Mutating a nanobody against a JAB domain-containing protein

The target, a JAB domain-containing protein from Chloroflexota: MAKRPTALKIPRSILNQAYRQARRSFPNECCGWLSGSRDSDEVSRIRECVNAQSSGNHPTKPSRTAEIAYVFTSTDLIDLYHSLDTKMPARIIFHSHPNGRAYLSPTDRQVATSPWGDGPVYPVQQLVIGIDGDQIVEAALFSWSDEDLDFIEVDRYDGAHI

The starting nanobody, numbered sequentially along its chain: QVQLVESVGGLVQPGDSLRLSCAASGPNFSVFPIAWFRQVPGKEREFVSHIRRDGKAHYADSVEGRFTISRDSAKRTVYLQMNTLAPEDTAAYYCAASLPGGIWFLSGEGIQSWGQGTLVTVSS

Folding the sequences together gives this model.
Amino acid sequence: MAKRPTALKIPRSILNQAYRQARRSFPNECCGWLSGSRDSDEVSRIRECVNAQSSGNHPTKPSRTAEIAYVFTSTDLIDLYHSLDTKMPARIIFHSHPNGRAYLSPTDRQVATSPWGDGPVYPVQQLVIGIDGDQIVEAALFSWSDEDLDFIEVDRYDGAHI
Amino acid sequence: QVQLVESVGGLVQPGDSLRLSCAASGPNFSVFPIAWFRQVPGKEREFVSHIRRDGKAHYADSVEGRFTISRDSAKRTVYLQMNTLAPEDTAAYYCAASLPGGIWFLSGEGIQSWGQGTLVTVSS
Repeated sequence: MAKRPTALKIPRSILNQAYRQARRSFPNECCGWLSGSRDSDEVSRIRECVNAQSSGNHPTKPSRTAEIAYVFTSTDLIDLYHSLDTKMPARIIFHSHPNGRAYLSPTDRQVATSPWGDGPVYPVQQLVIGIDGDQIVEAALFSWSDEDLDFIEVDRYDGAHI
Repeated sequence: QVQLVESVGGLVQPGDSLRLSCAASGPNFSVFPIAWFRQVPGKEREFVSHIRRDGKAHYADSVEGRFTISRDSAKRTVYLQMNTLAPEDTAAYYCAASLPGGIWFLSGEGIQSWGQGTLVTVSS
């Protein structure tokens, strides 16, 4: 019995929209989500969100780092969770890494995982876009695996000259 | 903006039980995890319990096994059943609506609304 999650499909046009948002935000991290029909394995829409980390700076929290520095605004987060009850739910959360690398860091994994061992805090896959000053270097898609009790890479994408 | 009102707390003896309720009004109740925190004067507010929109609940180690959180979505109310109370449980108890996702609510950072607080005193 295979319990391994399968990658949702991201149309190139949607992926490129996320890439362009990452470019506009560079060197800051971008964030948002991709939504699609509950009955489909493919996302079809993008919500570009505002990364609240820089606008809601917390100088008393020095343990917060740029690697956990995407924070949805309250409005975006509420909208994300409302979407889960629609026919067009959020299916993938995305963010960018300005160091060019598309991986879930230990900090990304910690933030996305319940401290009580009952799985991910978001019921979505995670797209990470590696970007540097010259180009989108790579992107990768991660999903929670109940068998591994961790996120695993389920797809990977070429970069772009964006 | 969601608003939260706690029930009246009380003065009880060690070993007693007490049930707190948190009534919610305003928009977006259905998406917020609801949490209980407590605070001893002069100390930082500490996490007690939360219940997510899907009904999953978690507890601080110090109360697990003694406290039970539950949610009645139709009444827009969250309950905290506190059994086997001890003097260490004496505190002001606050319900809170947190942003969904993440774990920042353990420190109180992702809280969108706080109740006014209600005092629970367990005699020593």

Nanobody CDR residues initially meet a helical target surface bearing S74, L77, I78, Y81, H82 and D85. Nanobody F47, H50, H58, F105 and L106 gather around W116 in a target loop. All structures and binding outcomes here are computed predictions, not measurements. Each mutant is compared with the parent sequence, the best design so far.

Problem: Would I regret ordering H to I at position 50, H to K at position 58 and G to Y at position 101?

Solution: Probably; predicted binding gets worse. In the parent's CDR2, both histidines contact target W116, and H58 hydrogen-bonds to target D118, while G101 in CDR3 grazes target Y81, V121 and Y122. The mutant cannot be placed reliably, so the cause is unclear.

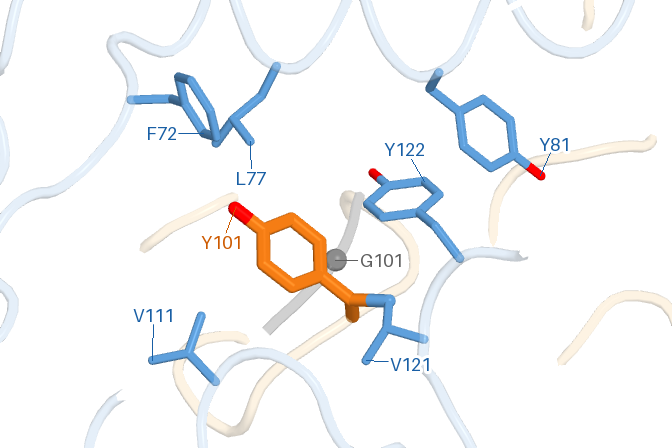
G to Y at position 101, with the old residue gray, the new orange, and target residues including Y81, V121 and Y122 blue. Here and below, any dashes link polar atoms that lie close in one sampled model; a bond that most other predictions lack is treated as absent in the text.

Problem: I need a binder at least as good as the parent sequence. Does P to T at position 33 clear that bar?

Solution: Yes, it is predicted to surpass it by far, and becomes the parent sequence. Neither residue at this CDR1 position holds a steady target contact. Nanobody L99 gains a contact with target I78 as F32 loses one, and nanobody I103 leaves target P115. Removing proline may relax the backbone, but the contacts do not explain so large a gain.

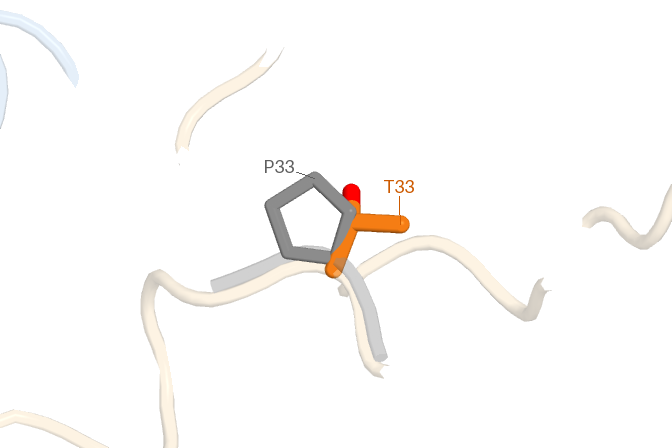
P to T at position 33, with no target residue near enough to draw.

Problem: Say whether I to R at position 103 raises binding.

Solution: It doesn't; modelled binding is flat. This CDR3 side chain trades contact with target Q110 for target V111, apparently an even exchange.

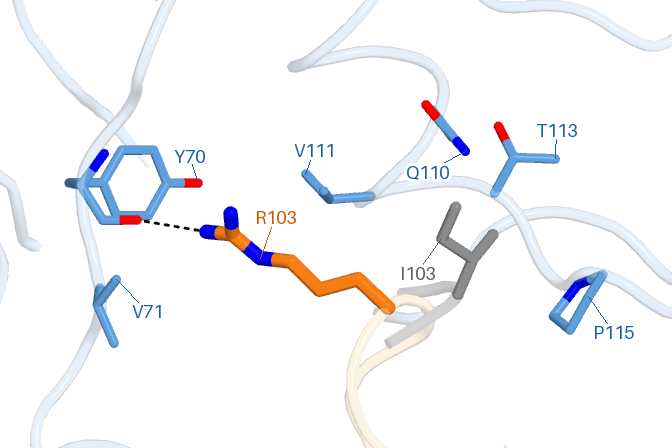
I to R at position 103, near target Q110, V111 and P115.

Problem: Would I miss a better binder by dropping the mutant with F to Y at position 32, K to N at position 56 and F to S at position 105?

Solution: No, drop it; predicted binding declines. Before and after, nanobody positions 32 and 56 only brush target I78 and D118, respectively. Serine at 105 gives up phenylalanine's contact with target W116, although nanobody W104 now reaches that ring and the G101 backbone hydrogen-bonds to target Y122. Lost hydrophobic bulk may matter, but no mutation is tested alone.

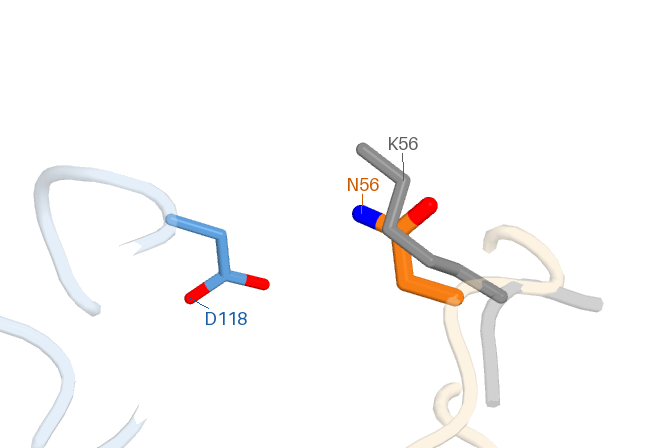
K to N at position 56, near target D118.

Problem: Could you tell me whether R to N at position 53 with F to I at position 105 improves affinity?

Solution: No, predicted affinity drops sharply. R53 in CDR2 lies against target Y81 and forms a salt bridge with target D85. Asparagine keeps the tyrosine contact and adds a hydrogen bond there, but the bridge disappears and the nanobody shifts. Its I105 still contacts target W116, making the lost charge pair the likelier cause.

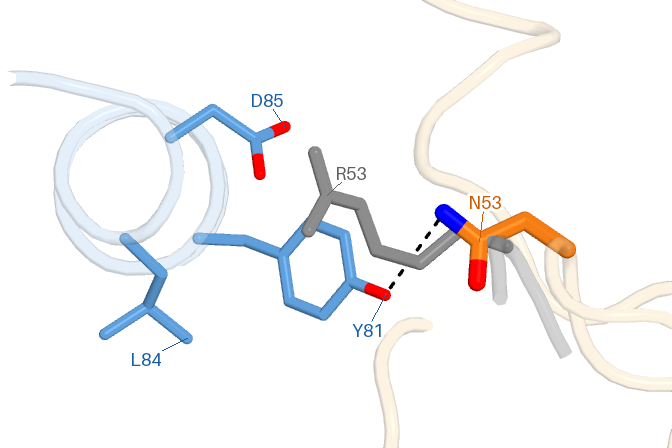
R to N at position 53, near target Y81, L84 and D85.

Problem: Is K to L at position 56 something I'd regret ordering?

Solution: Not really; computed binding is about the same. Leucine at this CDR2 position rests against target D118, which lysine only skims, but a hydrocarbon probably offers a carboxylate little.

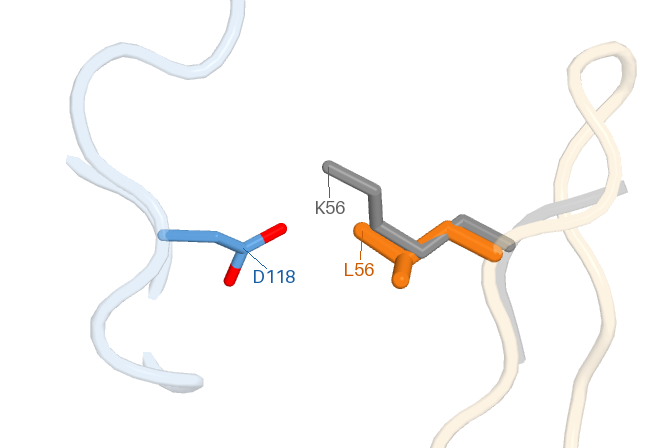
K to L at position 56, near target D118.

Problem: Does R to H at position 53 at least match the parent sequence?

Solution: No, it is predicted to fall short. Histidine retains contact with target Y81, but the salt bridge to target D85 goes and the nanobody again moves. Both replacements at 53 are shorter and largely uncharged, suggesting that arginine's reach and charge matter.

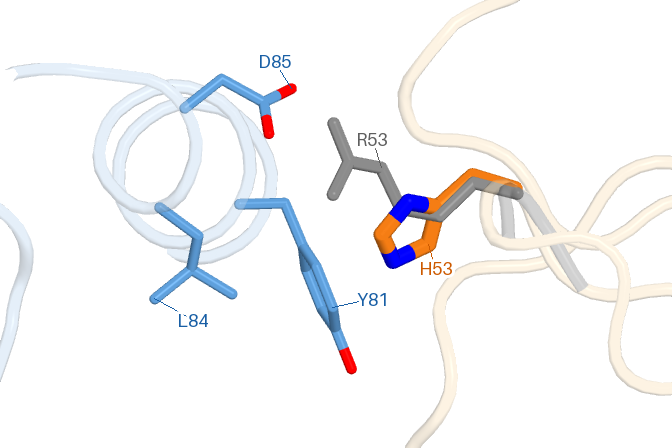
R to H at position 53, near target Y81, L84 and D85.

Problem: Say whether I to G at position 103 with Q to D at position 112 raises binding.

Solution: It doesn't; it lowers predicted binding. In CDR3, glycine loses isoleucine's contact with target Q110, and the shorter aspartate loses glutamine's hydrogen bond to target S74. The nanobody also sits differently. Either loss could contribute.

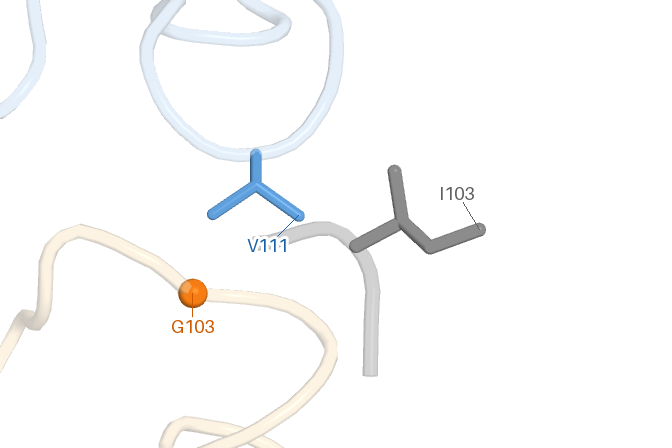
I to G at position 103, near target V111, with the parent overlaid on the mutant's pose.

Problem: Would dropping G to M at position 102 mean missing a better binder?

Solution: No, it is expected to bind about the same. This CDR3 glycine lightly touches target V111 and V121, while methionine finds no stable partner, so its bulk seems unused. Neighbouring I103 picks up target V111 without evident benefit.

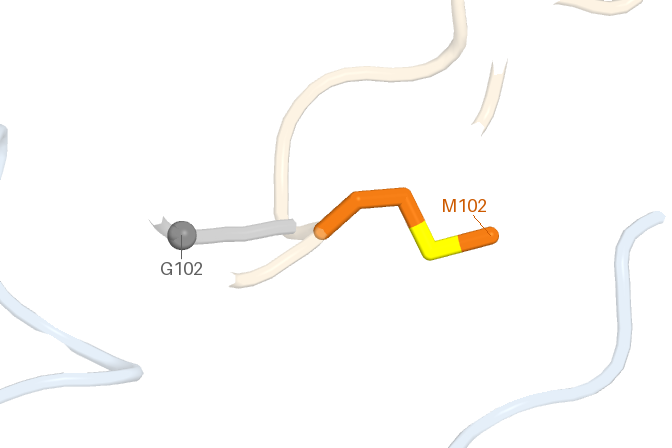
G to M at position 102, with the parent overlaid on the mutant's pose and no target residue near enough to draw.

Problem: Does affinity improve with P to I at position 100, I to F at position 103 and F to L at position 105?

Solution: Yes, predicted affinity improves, and this CDR3 mutant becomes the parent sequence. Position 100 moves its faint contacts from target Y81, V121 and Y122 to T60 and L77. Position 103 stays against target Q110, and position 105 releases target W116. Meanwhile, the nanobody's L99 backbone gains a hydrogen bond to target Y81, and its W104 meets target V111. The loop may settle more favorably, though no single mutation can take credit. Contact between position 105 and target W116 is evidently dispensable here.

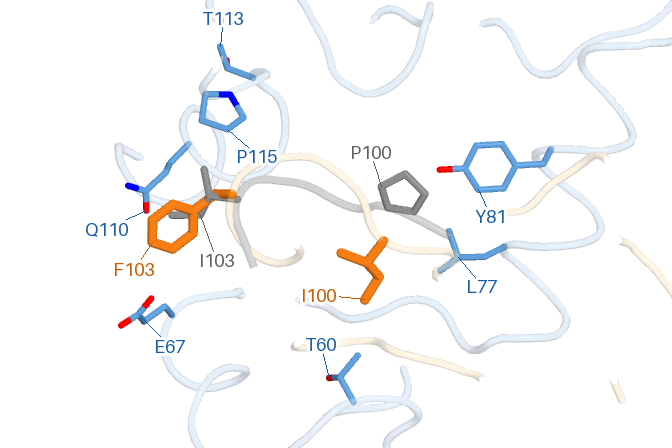
I to F at position 103 and P to I at position 100, near target T60, L77, Y81 and Q110.

Problem: Would I regret ordering G to N at position 102 with F to R at position 103?

Solution: No, modelled binding improves, and this becomes the parent sequence. Where glycine only skirts target P115, W116 and V121, asparagine nestles against target V111 and hydrogen-bonds to its backbone. Arginine keeps the contact with target Q110 and adds P115. Nanobody W104 also gains target Q110, while nanobody K56 loses target D118. Asparagine's amide can bond in a way the earlier methionine cannot, which may help. Arginine alone makes little difference in an earlier parent, but here the two effects cannot be separated.

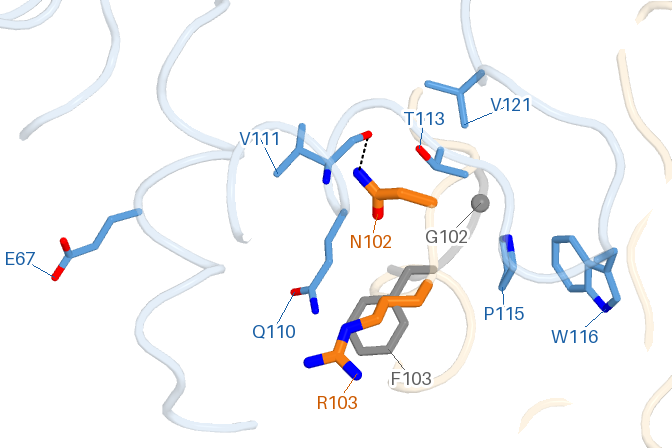
G to N at position 102 and F to R at position 103, near target Q110, V111 and P115.

Problem: I need at least the parent sequence's binding. Does W to G at position 104 clear that bar?

Solution: Yes, it roughly matches it in the prediction, though the parent sequence stays. The CDR3 tryptophan's contacts with target Q110 and V111 vanish, so they apparently contribute little overall.

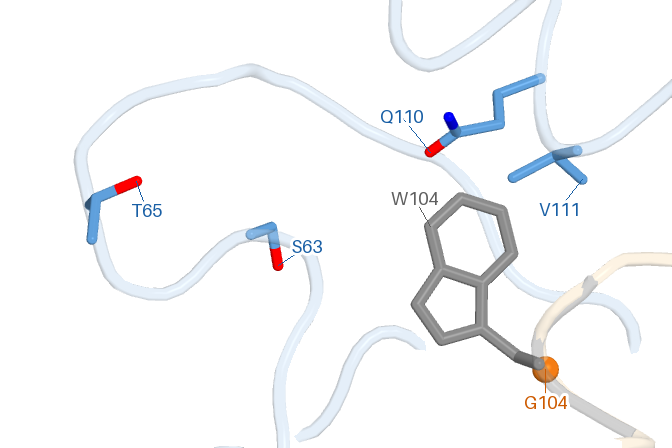
W to G at position 104, near target Q110 and V111.

Problem: Say whether E to P at position 109 raises binding.

Solution: It doesn't; computed binding falls. Neither residue steadily contacts the target, yet the nanobody repositions. Its N28 leaves target I78, its N102 loses the hydrogen bond to target V111, and its R103 swaps target P115 for V111. Proline's restricted backbone may distort CDR3 and disturb contacts at a distance.

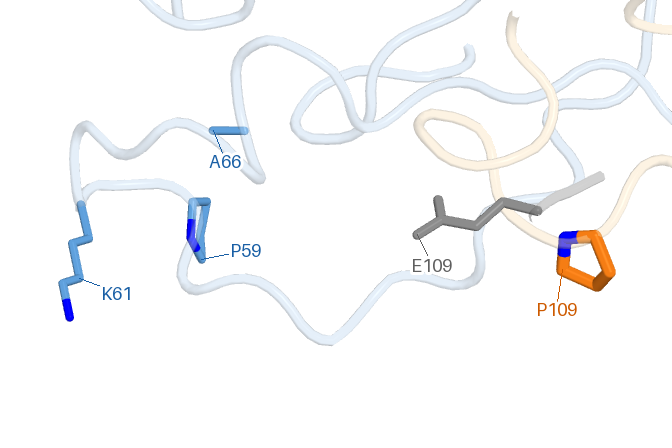
E to P at position 109, near target P59, K61 and A66.

Problem: Would I miss a better binder by dropping the mutant with F to L at position 32, G to E at position 101 and E to Q at position 109?

Solution: No, it is predicted to bind about the same. Nanobody position 32 still lacks a steady partner. Glutamate at 101 turns glycine's glancing contacts with the target loop into a firmer one with V121, and glutamine at 109 newly grazes target T60, K61 and P62. These additions seem minor, or cancel out.

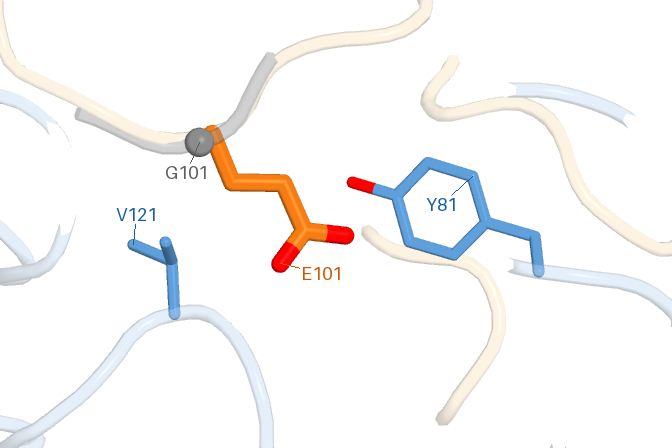
G to E at position 101, near target Y81 and V121.

Problem: Could you tell me whether R to P at position 52 improves affinity?

Solution: No, predicted affinity is steady. Proline removes this CDR2 arginine's salt bridge to target D118 and makes no lasting contact itself. The contacts do not explain why that loss is tolerated.

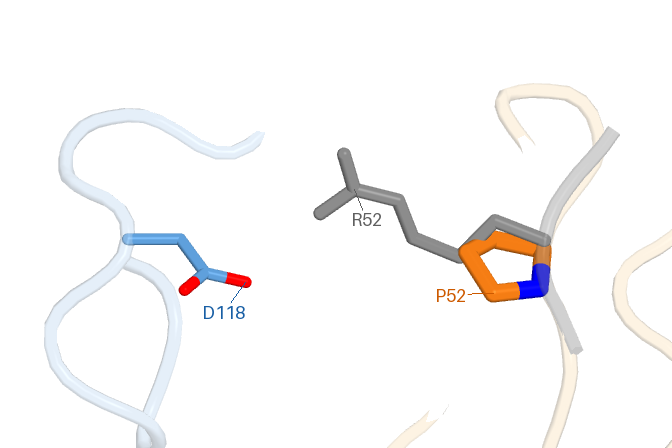
R to P at position 52, near target D118.

The best design carries P to T at position 33, P to I at position 100, G to N at position 102, I to R at position 103 and F to L at position 105. It is predicted to bind far better than the start, with a confidently modelled interface.

Its sequence: QVQLVESVGGLVQPGDSLRLSCAASGPNFSVFTIAWFRQVPGKEREFVSHIRRDGKAHYADSVEGRFTISRDSAKRTVYLQMNTLAPEDTAAYYCAASLIGNRWLLSGEGIQSWGQGTLVTVSS

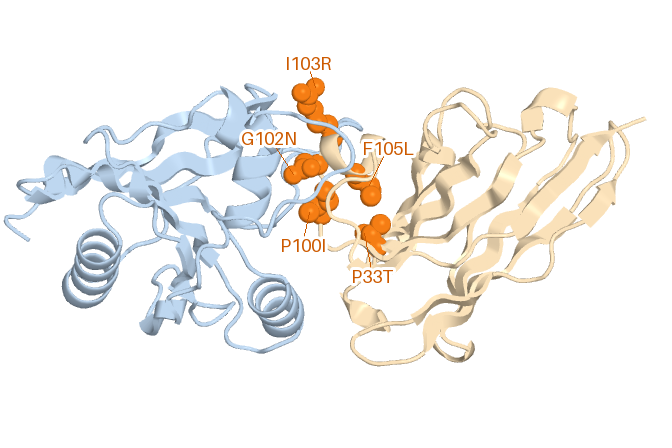
The final complex, with the target pale blue, the nanobody pale orange and side chains that differ from the start as orange spheres.

On the target's helical surface, the predictions favor a long, positive side chain at nanobody position 53 to reach target D85. They retain hydrophobic L99 against target S74, L77, I78 and Y81, small V31 against target Y81 and H82, and the amides N28 and Q112 bonding to target H82 and S74, respectively. Around target W116 they retain nanobody F47, H50, H58 and L106, all rings or hydrophobic groups. None of these retained residues is tested alone.

The predictions also favor threonine over proline at nanobody position 33, I100 and L105 as part of a combination, and an amide at 102 paired with arginine at 103 to engage target Q110, V111 and P115. Positions 52, 56 and 104 tolerate the single replacements tried. The predictions disfavor shorter, uncharged residues at 53 and proline at 109, and suggest caution with combinations that remove both CDR2 histidines, put serine at 105, or strip the contacts at 103 and 112.